Researcher: The site offers a strand edge with backbone groups to pair, hydrophobic helix faces to cover, and acidic residues around the rim. How does a nanobody satisfy all three?

Modeller: That is the problem posed by this Mur ligase C-terminal domain-containing protein from unclassified Chloroflexota. All structures and binding effects here are model predictions, and experiments might show otherwise.

Researcher: The target sequence, possibly a single domain, is: MLAALNLLHDLEGRKVAVLGDMLELGQYEHRGHEMVGIRAAEVVDELVTLGERGRIIAHAAMDAGLPATKITILDQVEQAIQYLQPNLKPDDVVLVKGSNMMRMDRIVSVLEYQS

The starting nanobody is: QVQLQESGGGLEQPGGSLRLSCATSGVFSSAKRLGWYRQAPGKQRELVATFTSGGSTKYADFVEGRFTISRDNAKNTVYLQMNGLRPEDTAVYYCHALTYIPGLNVFLLYWGQGTQVTVSS

In silico complex, binder last:
């Protein structure tokens, strides 16, 4: 998960991360999501979070210095789609990651085939 | 250094032709979903043509057989051959890639900076 943010850091463009719950963290669930938030604050120009554990990411990113105006906290995939479709611009690089890959694939598919 | 670099746009007459090129690099060079979108003034971005994950091609209905997507994997380049150009084809054309990184379980999406195509009589 941190490796994904490191990859995003190395890419060109305006960096947008869409991060859902990272349920594979087990007993380090809270701290793991906090560490993701801290790293996201260093890497991204905009952060979108999904779900309950995503709030941990968002709070940690905010505490680490990412302005609240660059953070969007959502609960459902449909909300993320509604937010992202009008707000993505040319030269945006978008990272989509979460433990439910079918939900993440849905976000990607809608953003890709928008008309 | 950009991950997707478009070229080949310009001014053309109705009925004319252009070939757009998109040079890919990095994590996007092996992406299986690569293609072209366009955005006309005041309109939303729309699909023009893409290679799908299964290796086939998909075209928007408005293409009507006039455009052909192709690629040269040795050059990491995707092309859009545009024939029978019409004034309504006037737009900025964006190269687009989607890649999935299995080891990281992450999707990455990118649209390039675009190349302007203008069709006027």
């Amino acid at each position: 998960m941190l490796a994904a943010l490191n990859l995003l850091h190395d890419l060109e463009g305006r960096k947008v991360a869409v991060l859902g719950d990272m349920l594979e963290l087990g007993q380090y669930e809270h701290r793991g999501h906090e560490m993701v938030g801290i790293r996201a604050a260093e890497v991204v120009d905009e952060l979108v979070t999904l779900g309950e554990r995503g709030r941990i990411i968002a709070h940690a990113a905010m505490d680490a210095g990412l302005p609240a105006t660059k953070i969007t906290i959502l609960d459902q995939v449909e909300q993320a789609i509604q937010y992202l479709q009008p707000n993505l611009k040319p030269d945006d690089v978008v990272l989509v990651k979460g433990s439910n890959m079918m939900r993440m694939d849905r976000i990607v598919s809608v953003l890709e085939y928008q008309s | 250094q950009v991950q997707l670099q478009e070229s080949g746009g310009g001014l053309e007459q109705p009925g004319g032709s252009l070939r757009l090129s998109c040079a890919t690099s990095g994590v996007f060079s092996s992406a299986k979903r690569l293609g072209w979108y366009r955005q006309a003034p005041g309109k939303q971005r729309e699909l023009v043509a893409t290679f799908t994950s299964g290796g086939s091609t998909k075209y928007a209905d408005f293409v009507e057989g006039r455009f052909t997507i192709s690629r040269d994997n040795a050059k990491n380049t995707v092309y859009l051959q545009m024939n029978g150009l019409r004034p309504e084809d006037t737009a900025v054309y964006y190269c687009h890639a989607l890649t999935y990184i299995p080891g990281l379980n992450v999707f990455l999406l990118y649209w390039g900076q675009g190349t302007q195509v203008t069709v006027s009589s």

Numbering is sequential along each chain, rather than by an antibody scheme. Each mutant is made from, and compared with, the incumbent, the best design so far.

Take L108→S/Y110→D in the binder's CDR3. L108 lies against target L7, L11 and L95, while Y110 hydrogen-bonds to target D91 and touches D92 and V93. Is the mutant predicted to enhance binding?

Modeller: No, predicted binding falls sharply, with no reliable placement on the target. Serine probably leaves the leucines uncovered, and aspartate may repel the target's acids, but their effects cannot be separated.

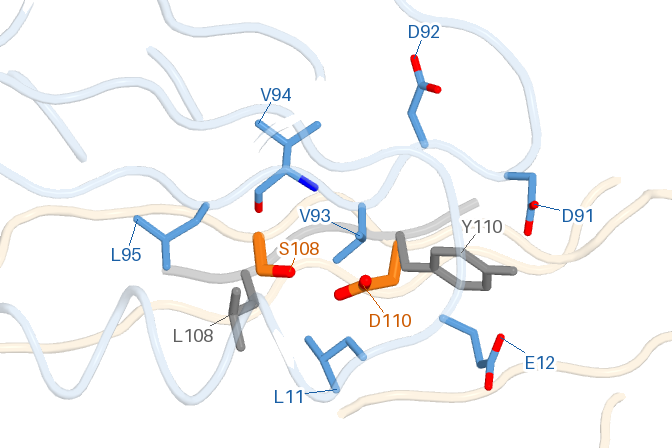
L108→S/Y110→D laid onto the earlier pose near target L11, D91 and L95, with old side chains gray, new ones orange and target residues blue. Each close-up shows one of several predicted models, with close polar atoms joined by dashes; the discussion ignores those that don't recur across predictions.

Researcher: CDR3 H96 touches and hydrogen-bonds to target E112. Does H96→F make the binder less effective in the predictions?

Modeller: Yes, far less effective, and no dependable pose emerges. Phenylalanine cannot make that hydrogen bond, which may matter in this background.

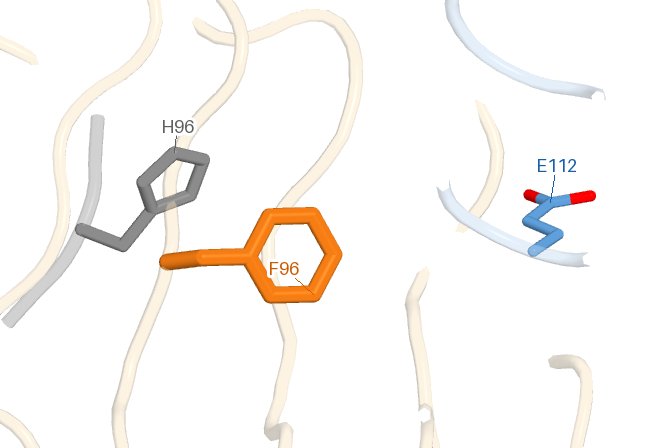
H96→F beside target E112.

Researcher: Now H96→F/Y110→K, replacing the binder's hydrogen-bond partners for target E112 and D91 together. Is predicted binding lost?

Modeller: No, it is gained, and this mutant becomes the incumbent. F96 rests against target E112. K110 forms a salt bridge with target D91, hydrogen-bonds to the backbone of E12 and D91, and touches V93. Binder W111 and G112 add backbone bonds to target D92 and D91. Lysine rescues the F96 design, plausibly by anchoring this acidic corner, though its effect alongside H96 is unknown.

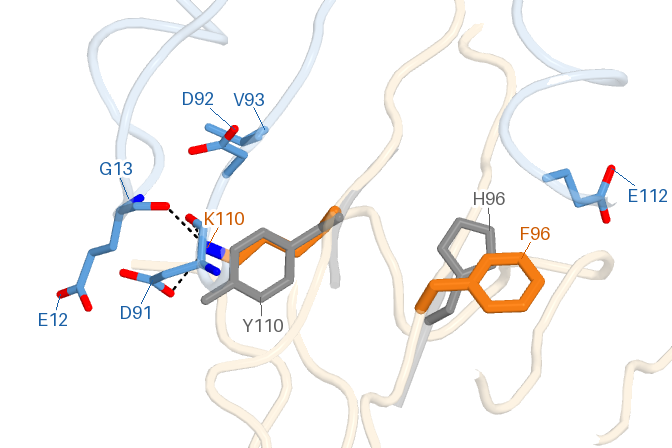
H96→F/Y110→K with target E12, D91, V93 and E112.

Researcher: CDR3 L109 pairs its backbone with target V94, and K110 holds target E12 and D91. What is the predicted outcome of L109→P/K110→P?

Modeller: A large reduction, leaving no credible bound arrangement. Proline has no amide hydrogen and fits poorly within a paired strand. The lysine's charge also disappears, so either mutation could be responsible.

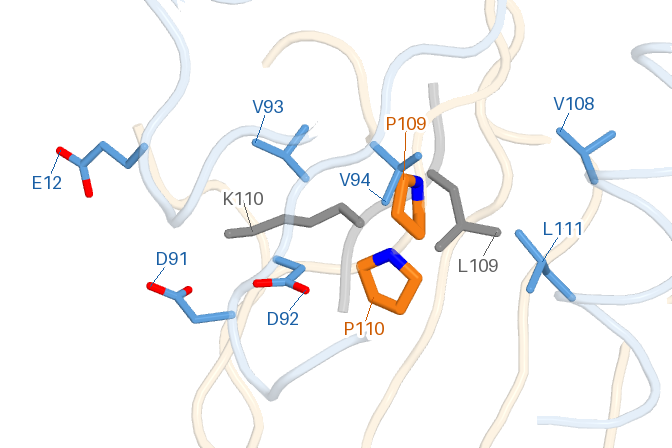
L109→P/K110→P laid onto the earlier pose near target E12, D91 and V94.

Researcher: CDR1 R33 now forms salt bridges with target D105 and E112. True or false: R33→Q is predicted to favor binding over the incumbent.

Modeller: True, and it is carried forward. Q33 only grazes target M104 and V108, but binder V27 reaches target L7, and framework Q44 and R45 gain contacts with target Y113 and the L111 backbone. Perhaps the smaller, neutral residue lets the nanobody settle differently, outweighing the lost salt bridges.

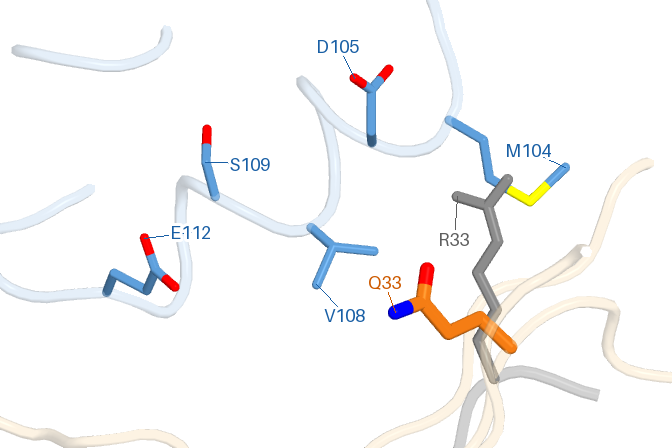
R33→Q with target M104, D105, V108 and E112.

Researcher: Consider Q33→V/K110→M. Binder Q33 brushes target M104 and V108, while K110 bonds to target E12 and D91. Should we expect enhanced binding?

Modeller: No, predicted binding is reduced. V33 has no persistent contact, and M110 keeps only target V93. Losing the lysine's polar bonds is a plausible cause, although valine may contribute.

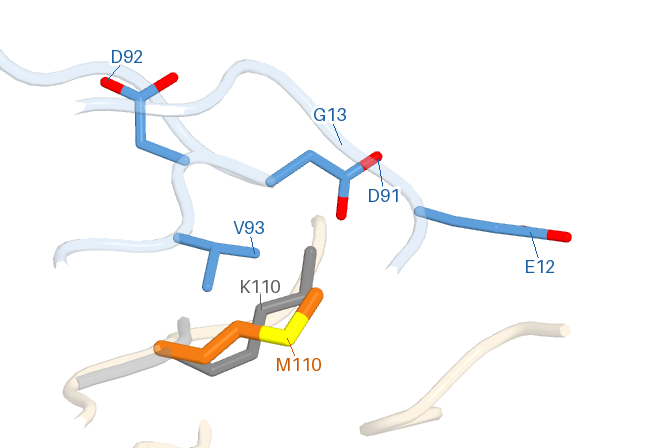
K110→M, from the Q33→V/K110→M mutant, near target E12, D91 and V93.

Researcher: CDR3 V106 sits against target A4 and K97, and K110 bridges target E12 and D91. Does V106→I/K110→R render the modelled binder less effective?

Modeller: Yes, less effective. I106 adds target L95, and R110 keeps the salt bridge, but its bond to the target D91 backbone goes. Binder Q3 also loses target L11 and E12. Charge alone may be insufficient at this corner, or the larger isoleucine may shift the loop.

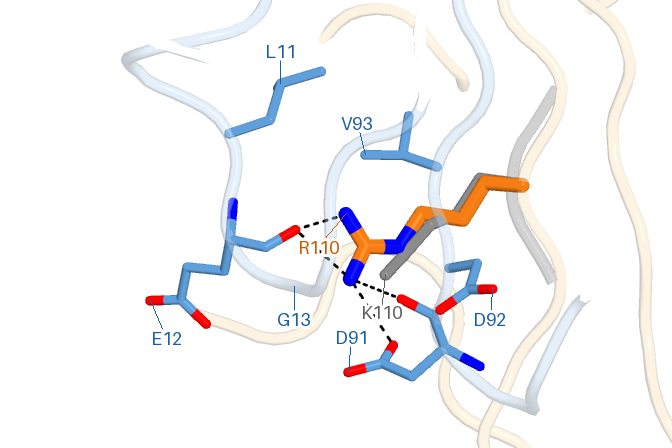
K110→R, from the V106→I/K110→R mutant, near target E12, D91 and V93.

Researcher: Binder F96 now covers target V108 and L111. Is binding expected to be lost with F96→T?

Modeller: No, predicted binding is about preserved, and the incumbent stays. T96 keeps target L111 while giving up V108, suggesting that an aromatic ring is dispensable here.

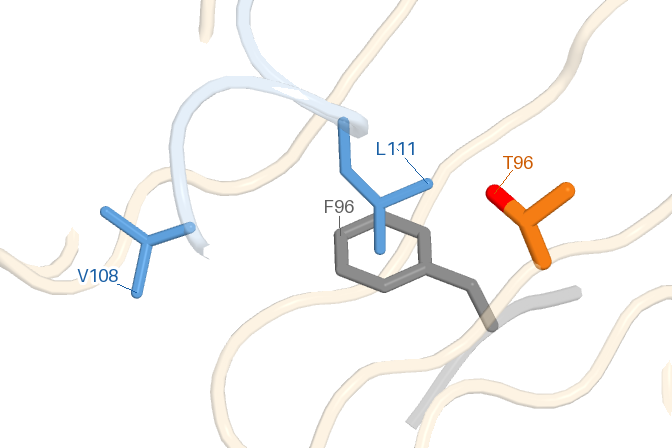
F96→T beside target V108 and L111.

Researcher: Binder V106 contacts target A4 and K97. L109 pairs with target V94 and touches I107 and L111. What outcome is computed for V106→T/L109→P?

Modeller: A large reduction, with no trustworthy pose. Proline at 109 again suggests disrupted strand pairing, but it is never tested alone, and threonine also puts a hydroxyl at a nonpolar contact.

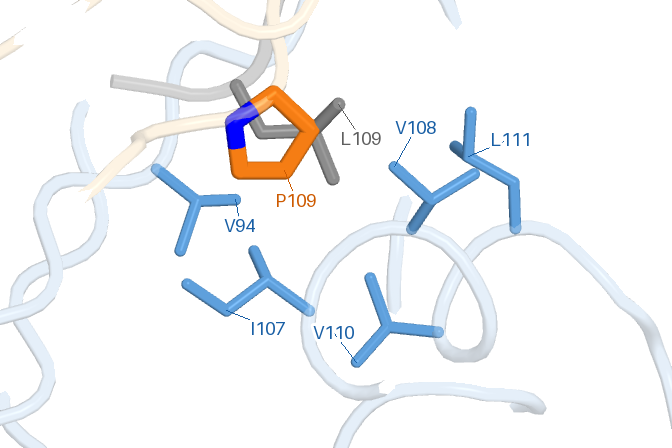
L109→P, from the V106→T/L109→P mutant, laid onto the earlier pose near target V94, I107 and L111.

Researcher: CDR3 F107 pairs its backbone with target V96 and leans on target M104 and I107. True or false: the predictions favor F107→M over the incumbent.

Modeller: False; predicted binding is essentially unaffected, so F107 stays. Methionine keeps the backbone bond and contacts target M101 and D105 instead. A flexible hydrophobic chain seems an adequate substitute for the ring.

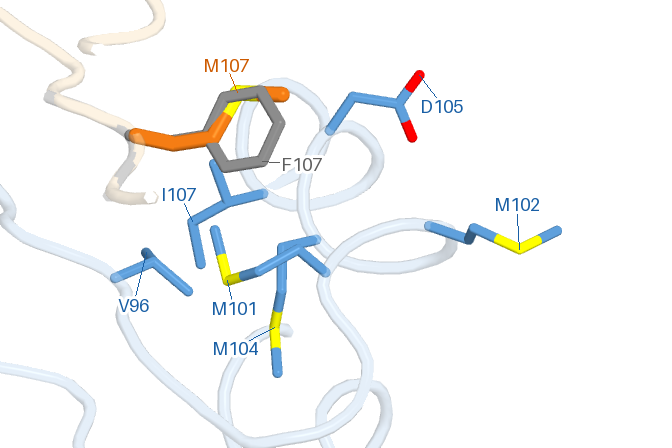
F107→M with target V96, M101, M104 and D105.

Researcher: Binder V106, against target A4 and K97, directly precedes that paired residue. Does V106→P enhance computed binding?

Modeller: No, it greatly reduces it, and the binder finds no convincing position. Proline probably restricts the backbone just where CDR3 must line up with the target strand.

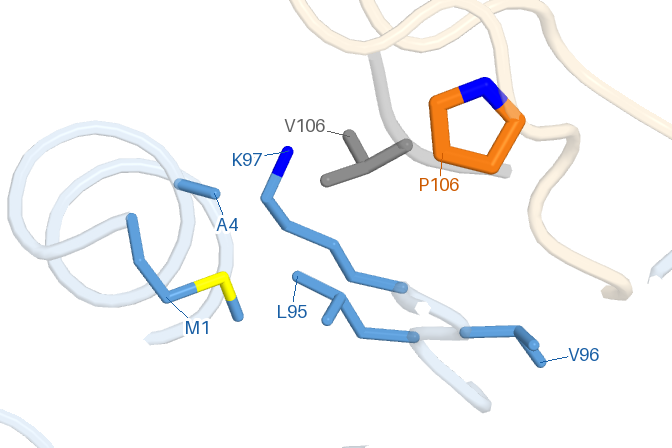
V106→P laid onto the earlier pose near target A4, V96 and K97.

Researcher: In CDR1, S30 has no lasting target contact, and Q33 skims target M104 and V108. Is S30→N/Q33→R predicted to make the binder less effective?

Modeller: Yes, less effective. N30 also makes no lasting contact. R33 regains its salt bridge to target E112, but binder Q44 loses target Y113, and V2 and R45 lose hydrogen bonds. This fits the earlier preference for glutamine, though asparagine's share is unknown.

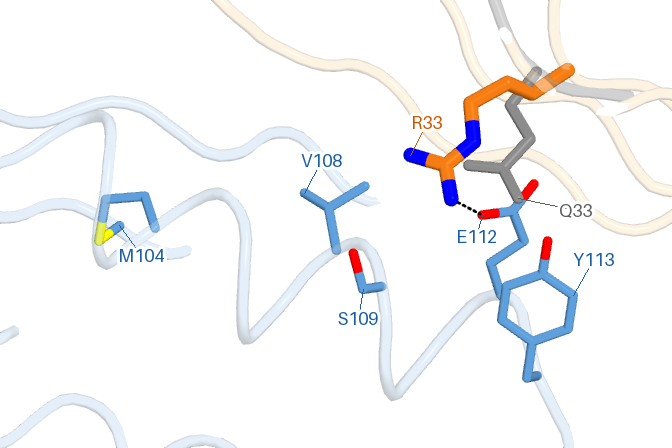
Q33→R, from the S30→N/Q33→R mutant, near target V108, E112 and Y113.

Researcher: F96→H/K110→Y restores two starting residues. Binder F96 covers target V108 and L111, and K110 holds target E12 and D91. Is modelled binding lost?

Modeller: Yes, it declines steeply, with no well-defined complex. The lysine's salt bridge is necessarily gone. This mutant is also simply the starting design plus R33→Q, so glutamine's benefit appears to depend on the residues at 96 and 110.

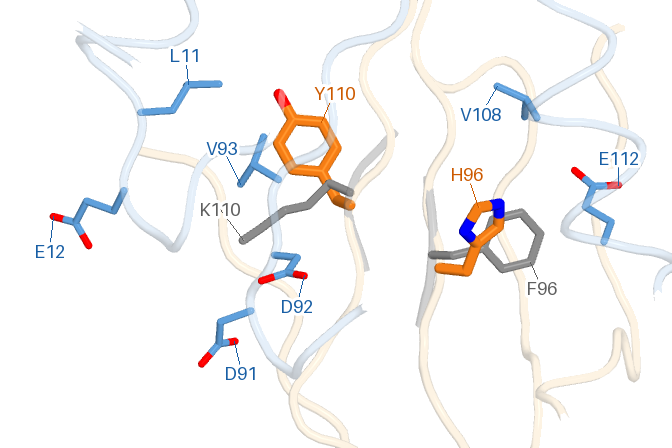
F96→H/K110→Y near target E12, D91, V108 and E112.

Researcher: CDR3 L104 rests on target A3, A4 and L7, and its backbone hydrogen-bonds to target K97. What is the expected outcome of L104→M?

Modeller: A predicted improvement, making this the incumbent. The methionine retains those contacts, while binder F28 gains target L11 and binder F107 gains target M101. An unbranched chain may fit the helix more easily, though its own contacts do not explain the gain.

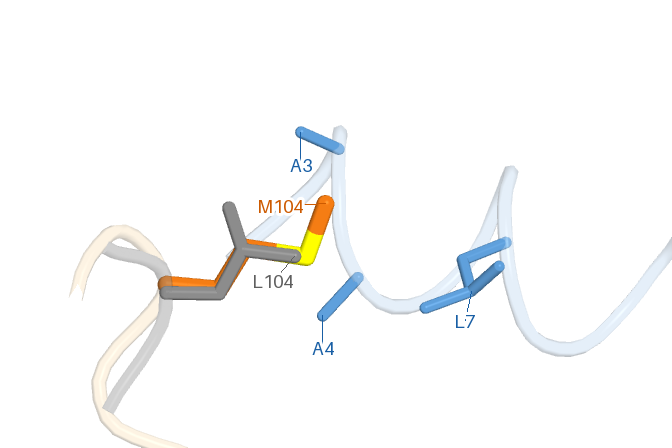
L104→M against target A3, A4 and L7.

Researcher: Binder L109 pairs with target V94 and nestles among target I107, V108 and L111. True or false: L109→I would favor modelled binding over the incumbent.

Modeller: False; it is predicted to disfavor binding strongly. The backbone bond survives, but the side chain loses its contacts with that helix. Isoleucine branches closer to the backbone and probably cannot fill the space as leucine does.

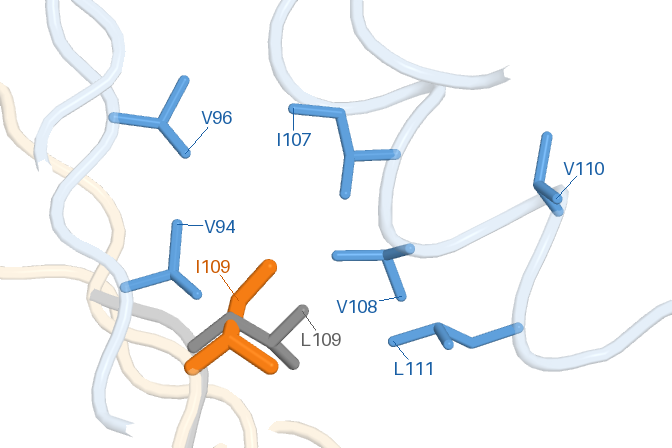
L109→I with target V94, I107, V108 and L111.

Researcher: CDR1 F28 touches target L11. Binder F107 pairs with target V96 and contacts target M101, M104 and D105. Does F28→Y/F107→D enhance predicted binding?

Modeller: No, it falls drastically, and no reliable pose remains. Aspartate would put a negative charge among methionines and beside target D105, a likely penalty, though the tyrosine's effect is not isolated.

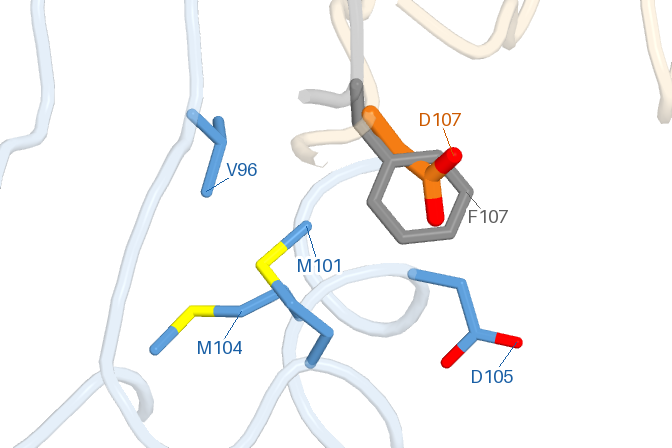
F107→D, from the F28→Y/F107→D mutant, laid onto the earlier pose near target V96, M101, M104 and D105.

Researcher: Which design is best overall?

Modeller: The one carrying R33→Q/H96→F/L104→M/Y110→K. It is predicted to bind far better than the start, with moderate confidence in its interface.

Its sequence is: QVQLQESGGGLEQPGGSLRLSCATSGVFSSAKQLGWYRQAPGKQRELVATFTSGGSTKYADFVEGRFTISRDNAKNTVYLQMNGLRPEDTAVYYCFALTYIPGMNVFLLKWGQGTQVTVSS

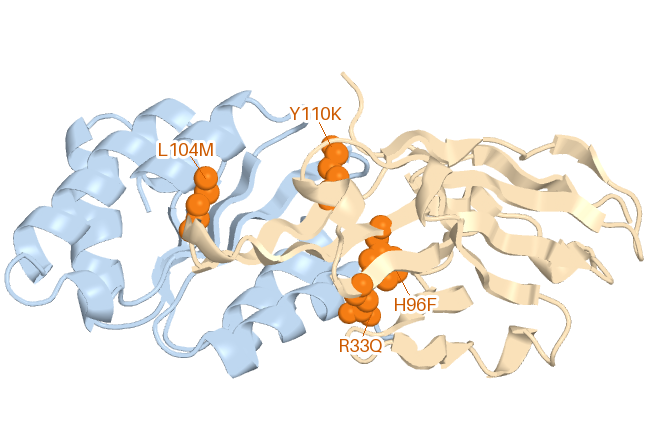
The final complex, with the target pale blue, the binder pale orange and side chains that differ from the start as orange spheres.

Researcher: What does this target want from a binder?

Modeller: The predictions favor a CDR3 that runs along the target's strand, with binder 107 and 109 pairing to target V96 and V94, and binder W111 and G112 securing the end at target D91 and D92. Hydrophobic side chains cover the flanking helices: methionine at binder 104, phenylalanine or methionine at 107, and leucine specifically at 109. The best design also keeps binder V106 and L108.

At the acidic corner formed by target E12 and D91, the predictions favor lysine at binder 110. With that lysine present, binder 96 accepts phenylalanine or threonine, and glutamine beats arginine at 33 despite giving up salt bridges.

They disfavor proline in or beside the paired strand and isoleucine at 109. Acidic residues at binder 107 or 110 and serine at 108 also look worth avoiding, although that evidence comes only from double mutants.